Point mutations in a nanobody directed at a dinitrogenase iron-molybdenum cofactor biosynthesis domain

The site on this target, a dinitrogenase iron-molybdenum cofactor biosynthesis domain-containing protein from Synergistaceae, posed a problem of mixed chemistry. Its helices displayed small and nonpolar residues beside polar and charged ones, so a binder had to cover hydrophobic surface without stranding groups that needed water or a partner. All structures and binding effects described here were inferred by computation, and none was observed experimentally.

Target sequence: MTIAVAAEGNTGDSKTSDRFARSPWFLLFSEDGRFLKALKTDPSEHGAAAMAVGLLAENGVQVVLAPQLGPNAVTALRQGDIKAYACSAATAQEAVKLYLSGDLERLA

Starting nanobody: QVQLVESGGGLVQAGGSLRLSCAASGSISSSKYYGWYRQAPGKQRELVAAILANGFIFYADSVKGRFTLSRDNAKNTVYLQMNSLKPEDTAVYYCNVFGERAYWGQGTQVTVSS

Modelled complex:
């Protein structure tokens, strides 16, 4: 199982992003909390939520951490069978730690 | 150079079906995204359905379960099968292909009467 964090930079020390679909990065972690890799997003004028979810699905992501979701993002995540949890943290690594401790609210 | 030609639009009664086609001239094998958008009078253009190169398919909530997106690579054609049509589906439907840049068709009118 792979966990993704919407993030402002490409390292585990990066701040979590305030956005999901237009996040500049998704940082991937294993289910034991190890940083795996960074995915650079390709923001688009159209279909940003669908493209973000497609990218996550292609990389085997099952859980994403983001502070909030728009309605298109909720729809796309459900169609991709990806669970989302609410998180805003100083670092992506901290967000994963909070998820693994069971402290985050389900968004979708 | 890619040119997109939509066809299959028309007038149909509520509950009926239409199949939209989008035929591409030129190579679309480098494309990352194939989509159908629609624009009703007085409304902004909205994404209806999309298929990504990795096989992920997205449908807007308003059409999920009623519309089916498919692709025929041999014919360089994407299809939108629209079933159980409603008056609110009335719009101009545009084919969109995104690769190195966005390409748009001219649009095909779909009118659903009550």
């Amino acid at each position: 199982m792979t966990i993704a964090v919407a993030a402002e930079g490409n390292t585990g020390d990066s701040k979590t992003s305030d956005r999901f679909a237009r996040s500049p990065w998704f940082l991937l972690f294993s289910e034991d909390g190890r940083f795996l890799k960074a995915l650079k997003t390709d923001p688009s004028e159209h279909g940003a939520a669908a493209m973000a979810v497609g990218l996550l699905a292609e990389n085997g992501v099952q859980v994403v951490l983001a502070p909030q979701l728009g309605p298109n993002a909720v729809t796309a995540l459900r169609q991709g069978d990806i669970k989302a949890y609410a998180c805003s943290a100083a670092t992506a690594q901290e967000a994963v730690k909070l998820y693994l401790s069971g402290d985050l609210e389900r968004l979708a | 150079q890619v040119q997109l030609v939509e066809s299959g639009g028309g007038l149909v009664q509520a509950g009926g079906s239409l199949r939209l086609s989008c035929a591409a001239s030129g190579s679309i094998s480098s494309s990352k995204y194939y989509g159908w958008y629609r624009q009703a009078p007085g409304k902004q253009r909205e994404l209806v359905a999309a298929i990504l190169a990795n096989g992920f398919i997205f449908y807007a909530d308003s059409v999920k379960g009623r519309f089916t997106l498919s692709r025929d690579n041999a014919k360089n054609t994407v299809y939108l099968q629209m079933n159980s049509l409603k008056p609110e589906d009335t719009a101009v439907y545009y084919c969109n292909v995104f690769g190195e840049r966005a390409y748009w068709g001219q649009g095909t009118q779909v009118t659903v009467s009550s």

Residues were numbered sequentially along each chain, without an antibody numbering scheme. Every mutation was made in the nanobody, on the best sequence so far, called the working design.

Step 1 combined N54→R and Y59→Q in CDR2. N54 had hydrogen-bonded to the backbone of target G54, and the backbone of Y59 to target Q79. Computed binding went down, and the pair was discarded. The variant could not be placed reliably on the target. Arginine may have been too long to replace the short amide, but the two effects were not separable.

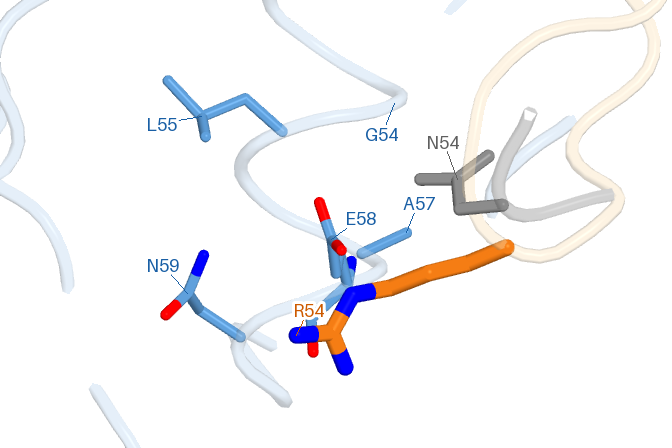
N54→R is overlaid on the earlier pose near target G54, L55 and E58, with the old side chain gray, the new one orange and target residues blue. In every panel, a dashed line is a polar contact in that particular model; only those that persist from model to model count as bonds in the text.

Step 2 made N54→S alone, at the residue bonded to the backbone of target G54. This variant scored below the starting design, and its position on the target was uncertain. Serine can form hydrogen bonds, but its shorter side chain may not have reached the same partner.

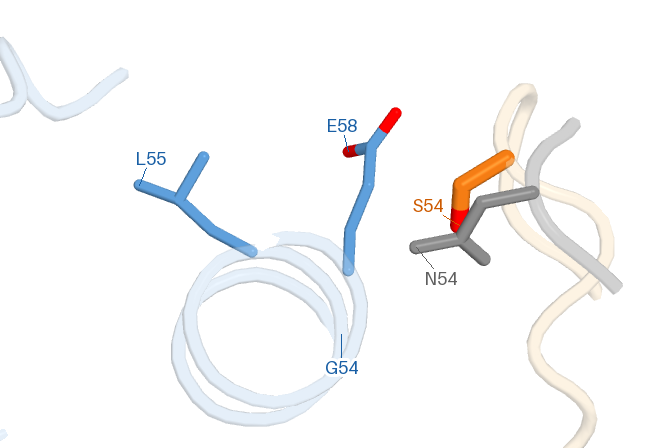
N54→S is shown with target G54, L55 and E58.

In step 3, L52→Y replaced a CDR2 leucine that lay against target M51. The result was a predicted loss, with no dependable model of the complex. Leucine suited the nonpolar methionine, whereas a rigid ring bearing a hydroxyl may have fitted that space poorly.

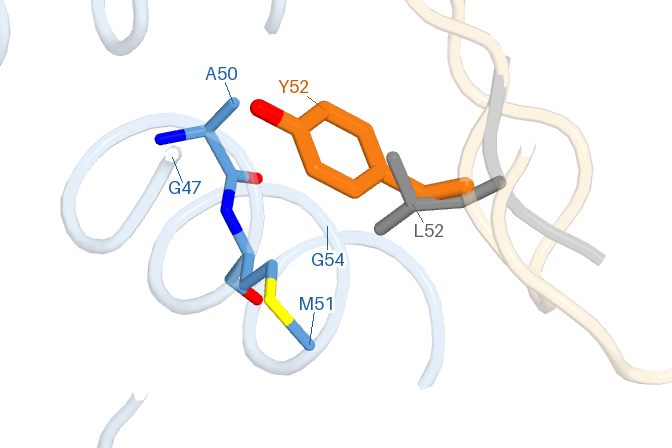
L52→Y is overlaid on the earlier pose beside target A50 and M51.

Step 4 introduced A53→R at a CDR2 position with no persistent target contact. It underperformed in silico and yielded no clear binding geometry. The contacts did not explain this, although a long, charged side chain could have disturbed the loop.

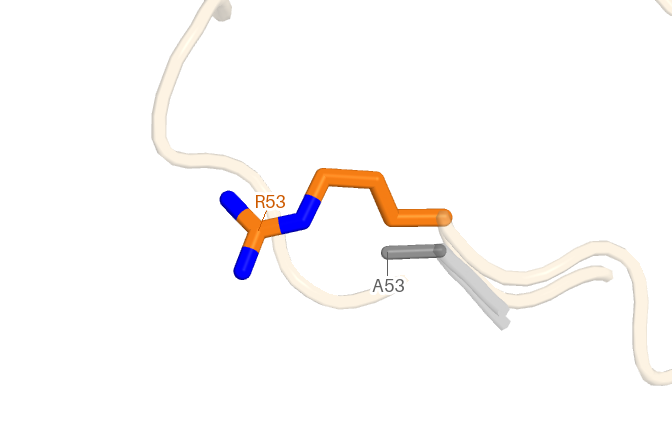
A53→R is overlaid on the earlier pose, with no target residue near enough to be drawn.

Step 5 paired F56→I with Y59→L. In CDR2, F56 had covered target A50, V53, G54 and Q79, while Y59 made its backbone bond to target Q79. The variant was expected to be a weaker binder, and the starting design was retained. No arrangement was modelled convincingly. Branched isoleucine may have covered the small helix residues less well than a flat ring, though Y59→L could also have contributed.

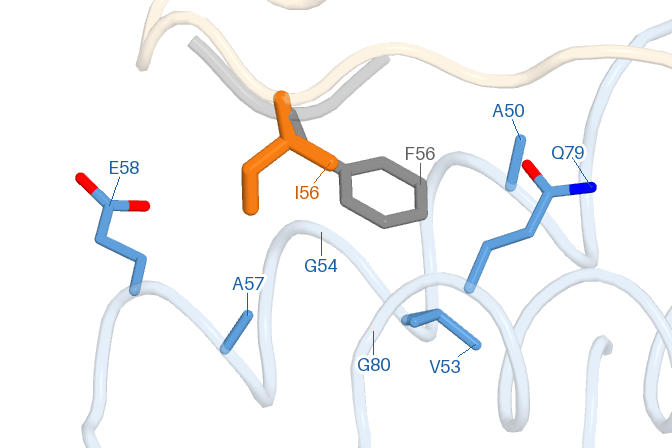
F56→I is overlaid on the earlier pose near target A50, V53, G54 and Q79.

Step 6 joined L52→D and F58→Y. L52 had touched target M51, and F58, also in CDR2, had rested on target A50, T75 and A76. Together they scored below the working design. The interface was left unresolved, but both added polarity at largely nonpolar contacts, and either could have been costly to bury.

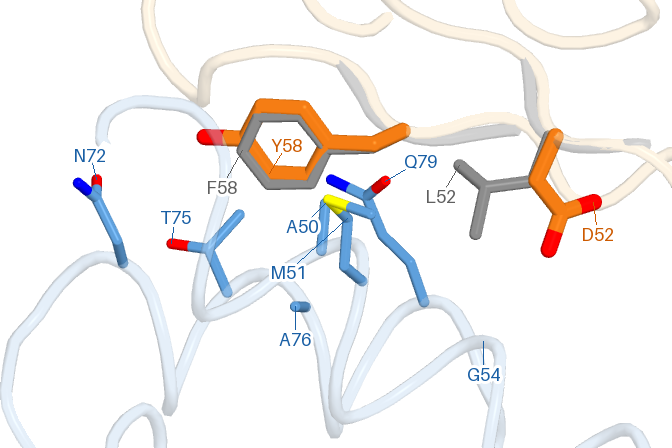
L52→D and F58→Y are overlaid on the earlier pose near target A50, M51, T75 and A76.

In step 7, Y33→I altered a CDR1 tyrosine that leaned on target M51. Computed binding fell, and no trustworthy placement emerged. Aromatic rings often pair well with methionine, an interaction that isoleucine presumably could not reproduce.

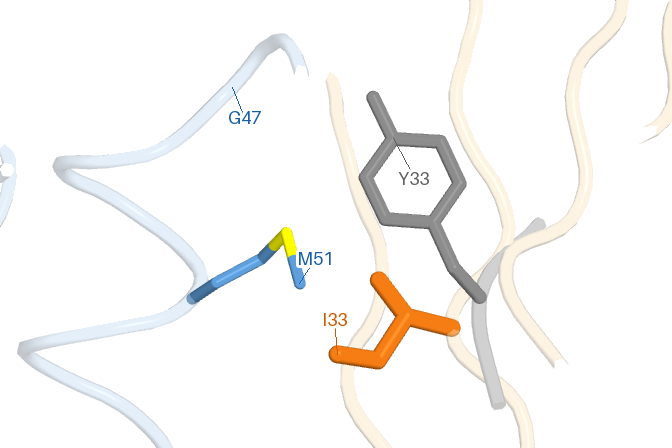
Y33→I is shown with target G47 and M51.

Step 8 made Y59→N alone, at the residue whose backbone bonded to target Q79. It gave a predicted gain and became the working design. N59 kept that bond, and new contacts appeared elsewhere: L52 met target A50, F58 reached target N72, and framework D61 formed a salt bridge with target R78. The benefit therefore seemed indirect, perhaps arising from a small shift in how CDR2 and the adjoining framework sat on the helices.

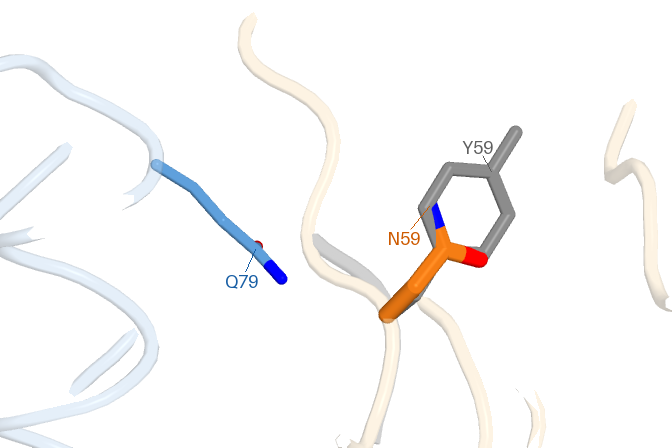
Y59→N is shown with target Q79.

Step 9 combined L52→I and F58→W. L52 now lay against target A50 and M51, and F58 against target A50, N72, T75 and A76. The pair underperformed by a wide margin in silico and was dropped. Its contacts could not be assigned with confidence. Both replacements were hydrophobic, which suggested that shape mattered, whether the altered branching at 52 or the larger ring at 58.

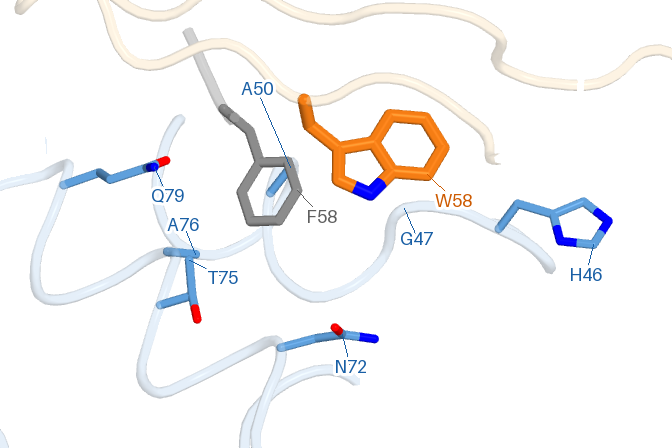
F58→W is shown with target A50, N72, T75 and A76.

Step 10 brought together Y33→L and F56→I. In the working design, Y33 contacted target G47 and M51, and F56 spanned target V53, G54, A76, Q79 and G80. A large predicted loss followed, without a credible model of the complex. Removing both rings plausibly uncovered two glycine-containing patches, although the share of each mutation was unknown.

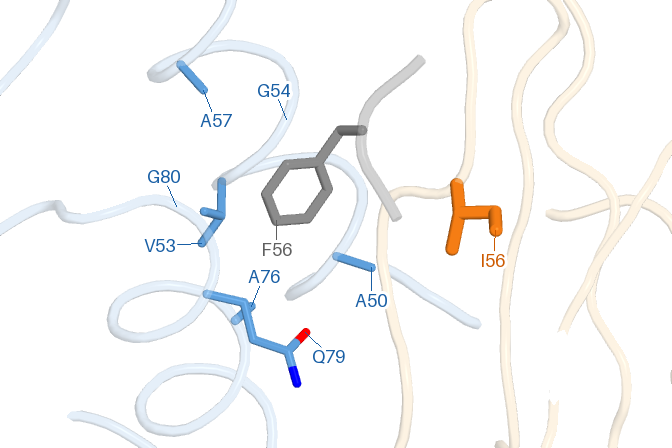
F56→I is overlaid on the earlier pose near target V53, G54, A76, Q79 and G80.

Step 11 tested N54→T with N59→D. N54 bonded to the backbone of target G54 and touched target E58, while N59 held the backbone bond to target Q79. The variant scored below the working design and was set aside. D59 preserved its bond, and T54 still touched E58 but made no bond to G54. That missing bond was a likely cause, though the new charge at 59 could not be excluded.

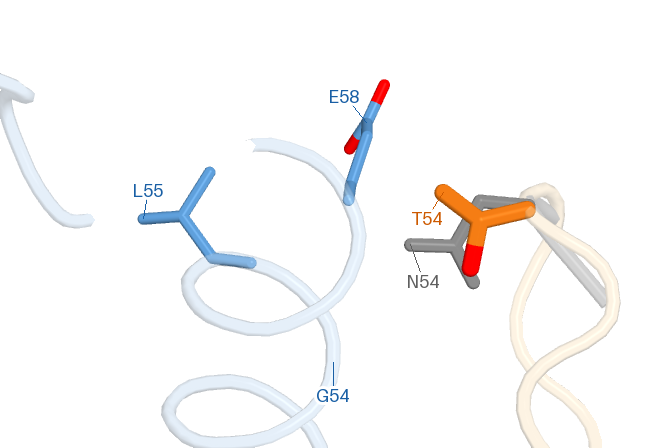
N54→T is shown with target G54, L55 and E58.

In step 12, F98→M changed a CDR3 phenylalanine lying against target S44 and M51. Computed binding went up, and the mutation was carried forward. M98 touched only S44, so added contact did not account for the result. A flexible chain may simply have been easier to accommodate beside the target loop.

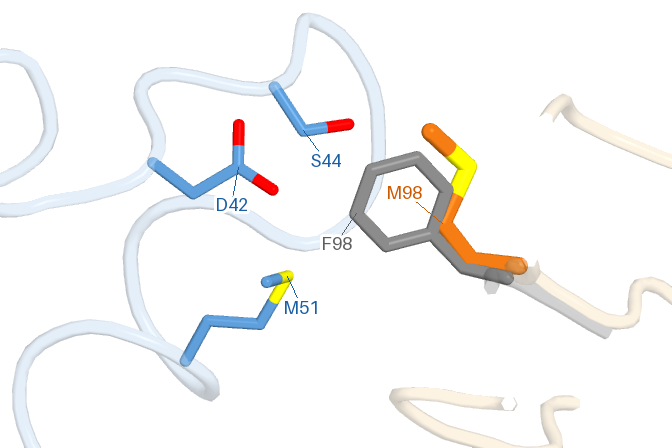
F98→M is shown with target D42, S44 and M51.

Step 13 made N54→D, again at the residue bonded to target G54 and touching target E58. The variant was expected to be a much weaker binder, and its orientation on the target was undetermined. Aspartate has nearly the shape of asparagine but lacks its hydrogen-bond donor. It probably lost the backbone bond while also bringing a negative charge near E58.

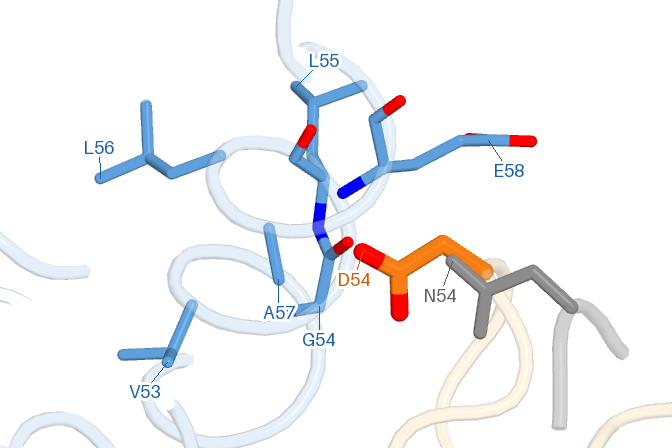
N54→D is overlaid on the earlier pose near target G54, L55 and E58.

Step 14 paired Y33→F with A102→I. Y33 at this stage bonded to the backbone of target H46 and contacted target H46 and M51, whereas A102 in CDR3 had no consistent contact. The pair outperformed the working design in silico, and both mutations were kept. F33 lay against target G47 and M51 without the hydrogen bond, and I102 made no lasting contact. The ring thus appeared to matter more than its hydroxyl, but neither mutation could be credited individually.

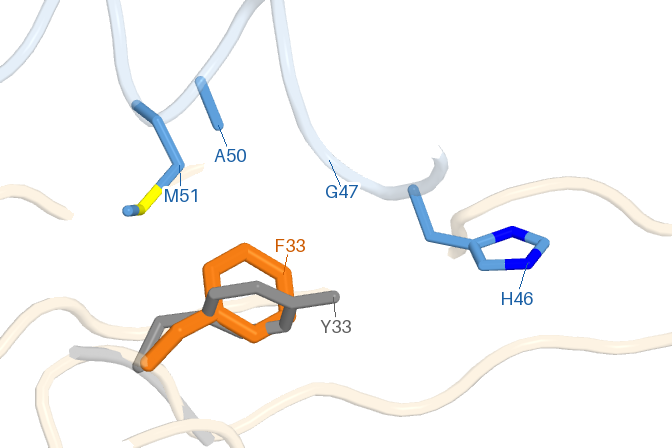
Y33→F is shown with target H46, G47 and M51.

In step 15, F56→L replaced the ring resting on target V53, G54 and A76. Computed binding dropped sharply, and the variant was not retained. No reliable interface was obtained. This single mutation suggested that hydrophobicity alone was insufficient, probably because glycine, lacking a side chain, left a shallow surface best covered by a broad ring.

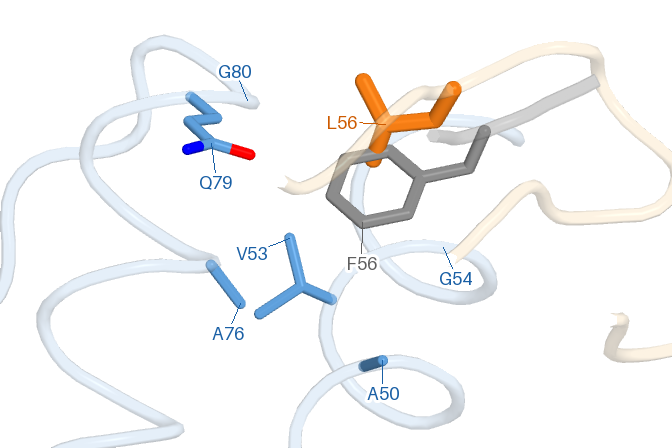
F56→L is shown with target V53, G54 and A76.

Step 16 combined F56→H and N59→T, at the ring over target V53, G54 and A76 and the residue bonded to target Q79. The pair scored far below the working design and could not be positioned with any certainty. Histidine, although aromatic, may have been too small and polar for this patch, but the threonine was not tested separately.

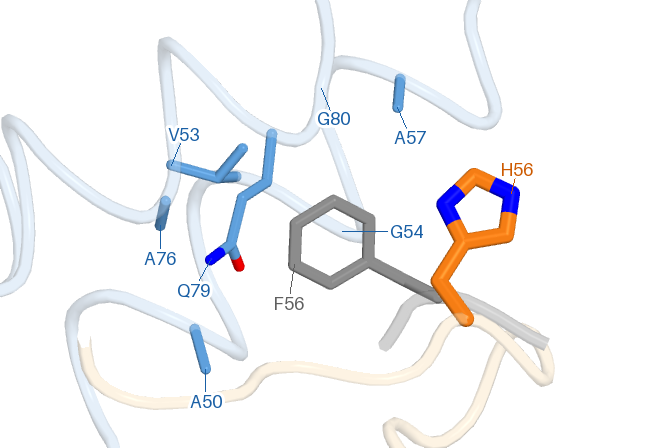
F56→H is overlaid on the earlier pose near target V53, G54 and A76.

The best design overall came from step 14 and carried Y33→F, Y59→N, F98→M and A102→I. It was expected to be a much stronger binder than the starting nanobody, with moderate confidence in its modelled interface.

Final nanobody: QVQLVESGGGLVQAGGSLRLSCAASGSISSSKFYGWYRQAPGKQRELVAAILANGFIFNADSVKGRFTLSRDNAKNTVYLQMNSLKPEDTAVYYCNVMGERIYWGQGTQVTVSS

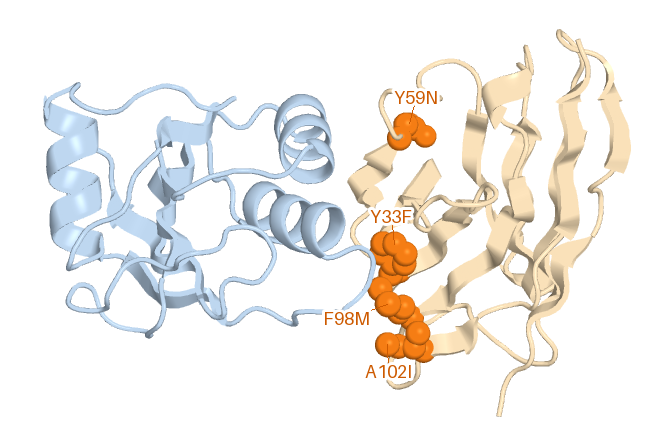
The final complex is shown with the target pale blue, the nanobody pale orange and the mutated side chains as orange spheres.

Taken together, the predictions favored an interface centered on CDR2. The nanobody placed F56 over target V53, G54 and A76, F58 over target A50, N72, T75 and A76, and L52 and the aromatic F33 against target M51. Asparagine was preferred at 54, where its neutral amide could bond to the backbone of target G54. Asparagine also surpassed tyrosine at 59, which bonded to target Q79 through its backbone, and methionine surpassed phenylalanine at 98, beside target S44. At the edges, K32 and D61 formed salt bridges with target D42 and R78, respectively, while K64 sat near the like charge of R78; none of those three binder positions was varied.

The predictions argued against aliphatic replacements for the rings at 33 and 56, tyrosine at 52, arginine at 53, and serine or especially aspartate at 54. The other replacements at 52, 54 and 56, and both at 58, were disfavored only within pairs. Overall, the models favored flat nonpolar rings on the target's small helix residues, with an uncharged hydrogen-bond donor at its exposed backbone.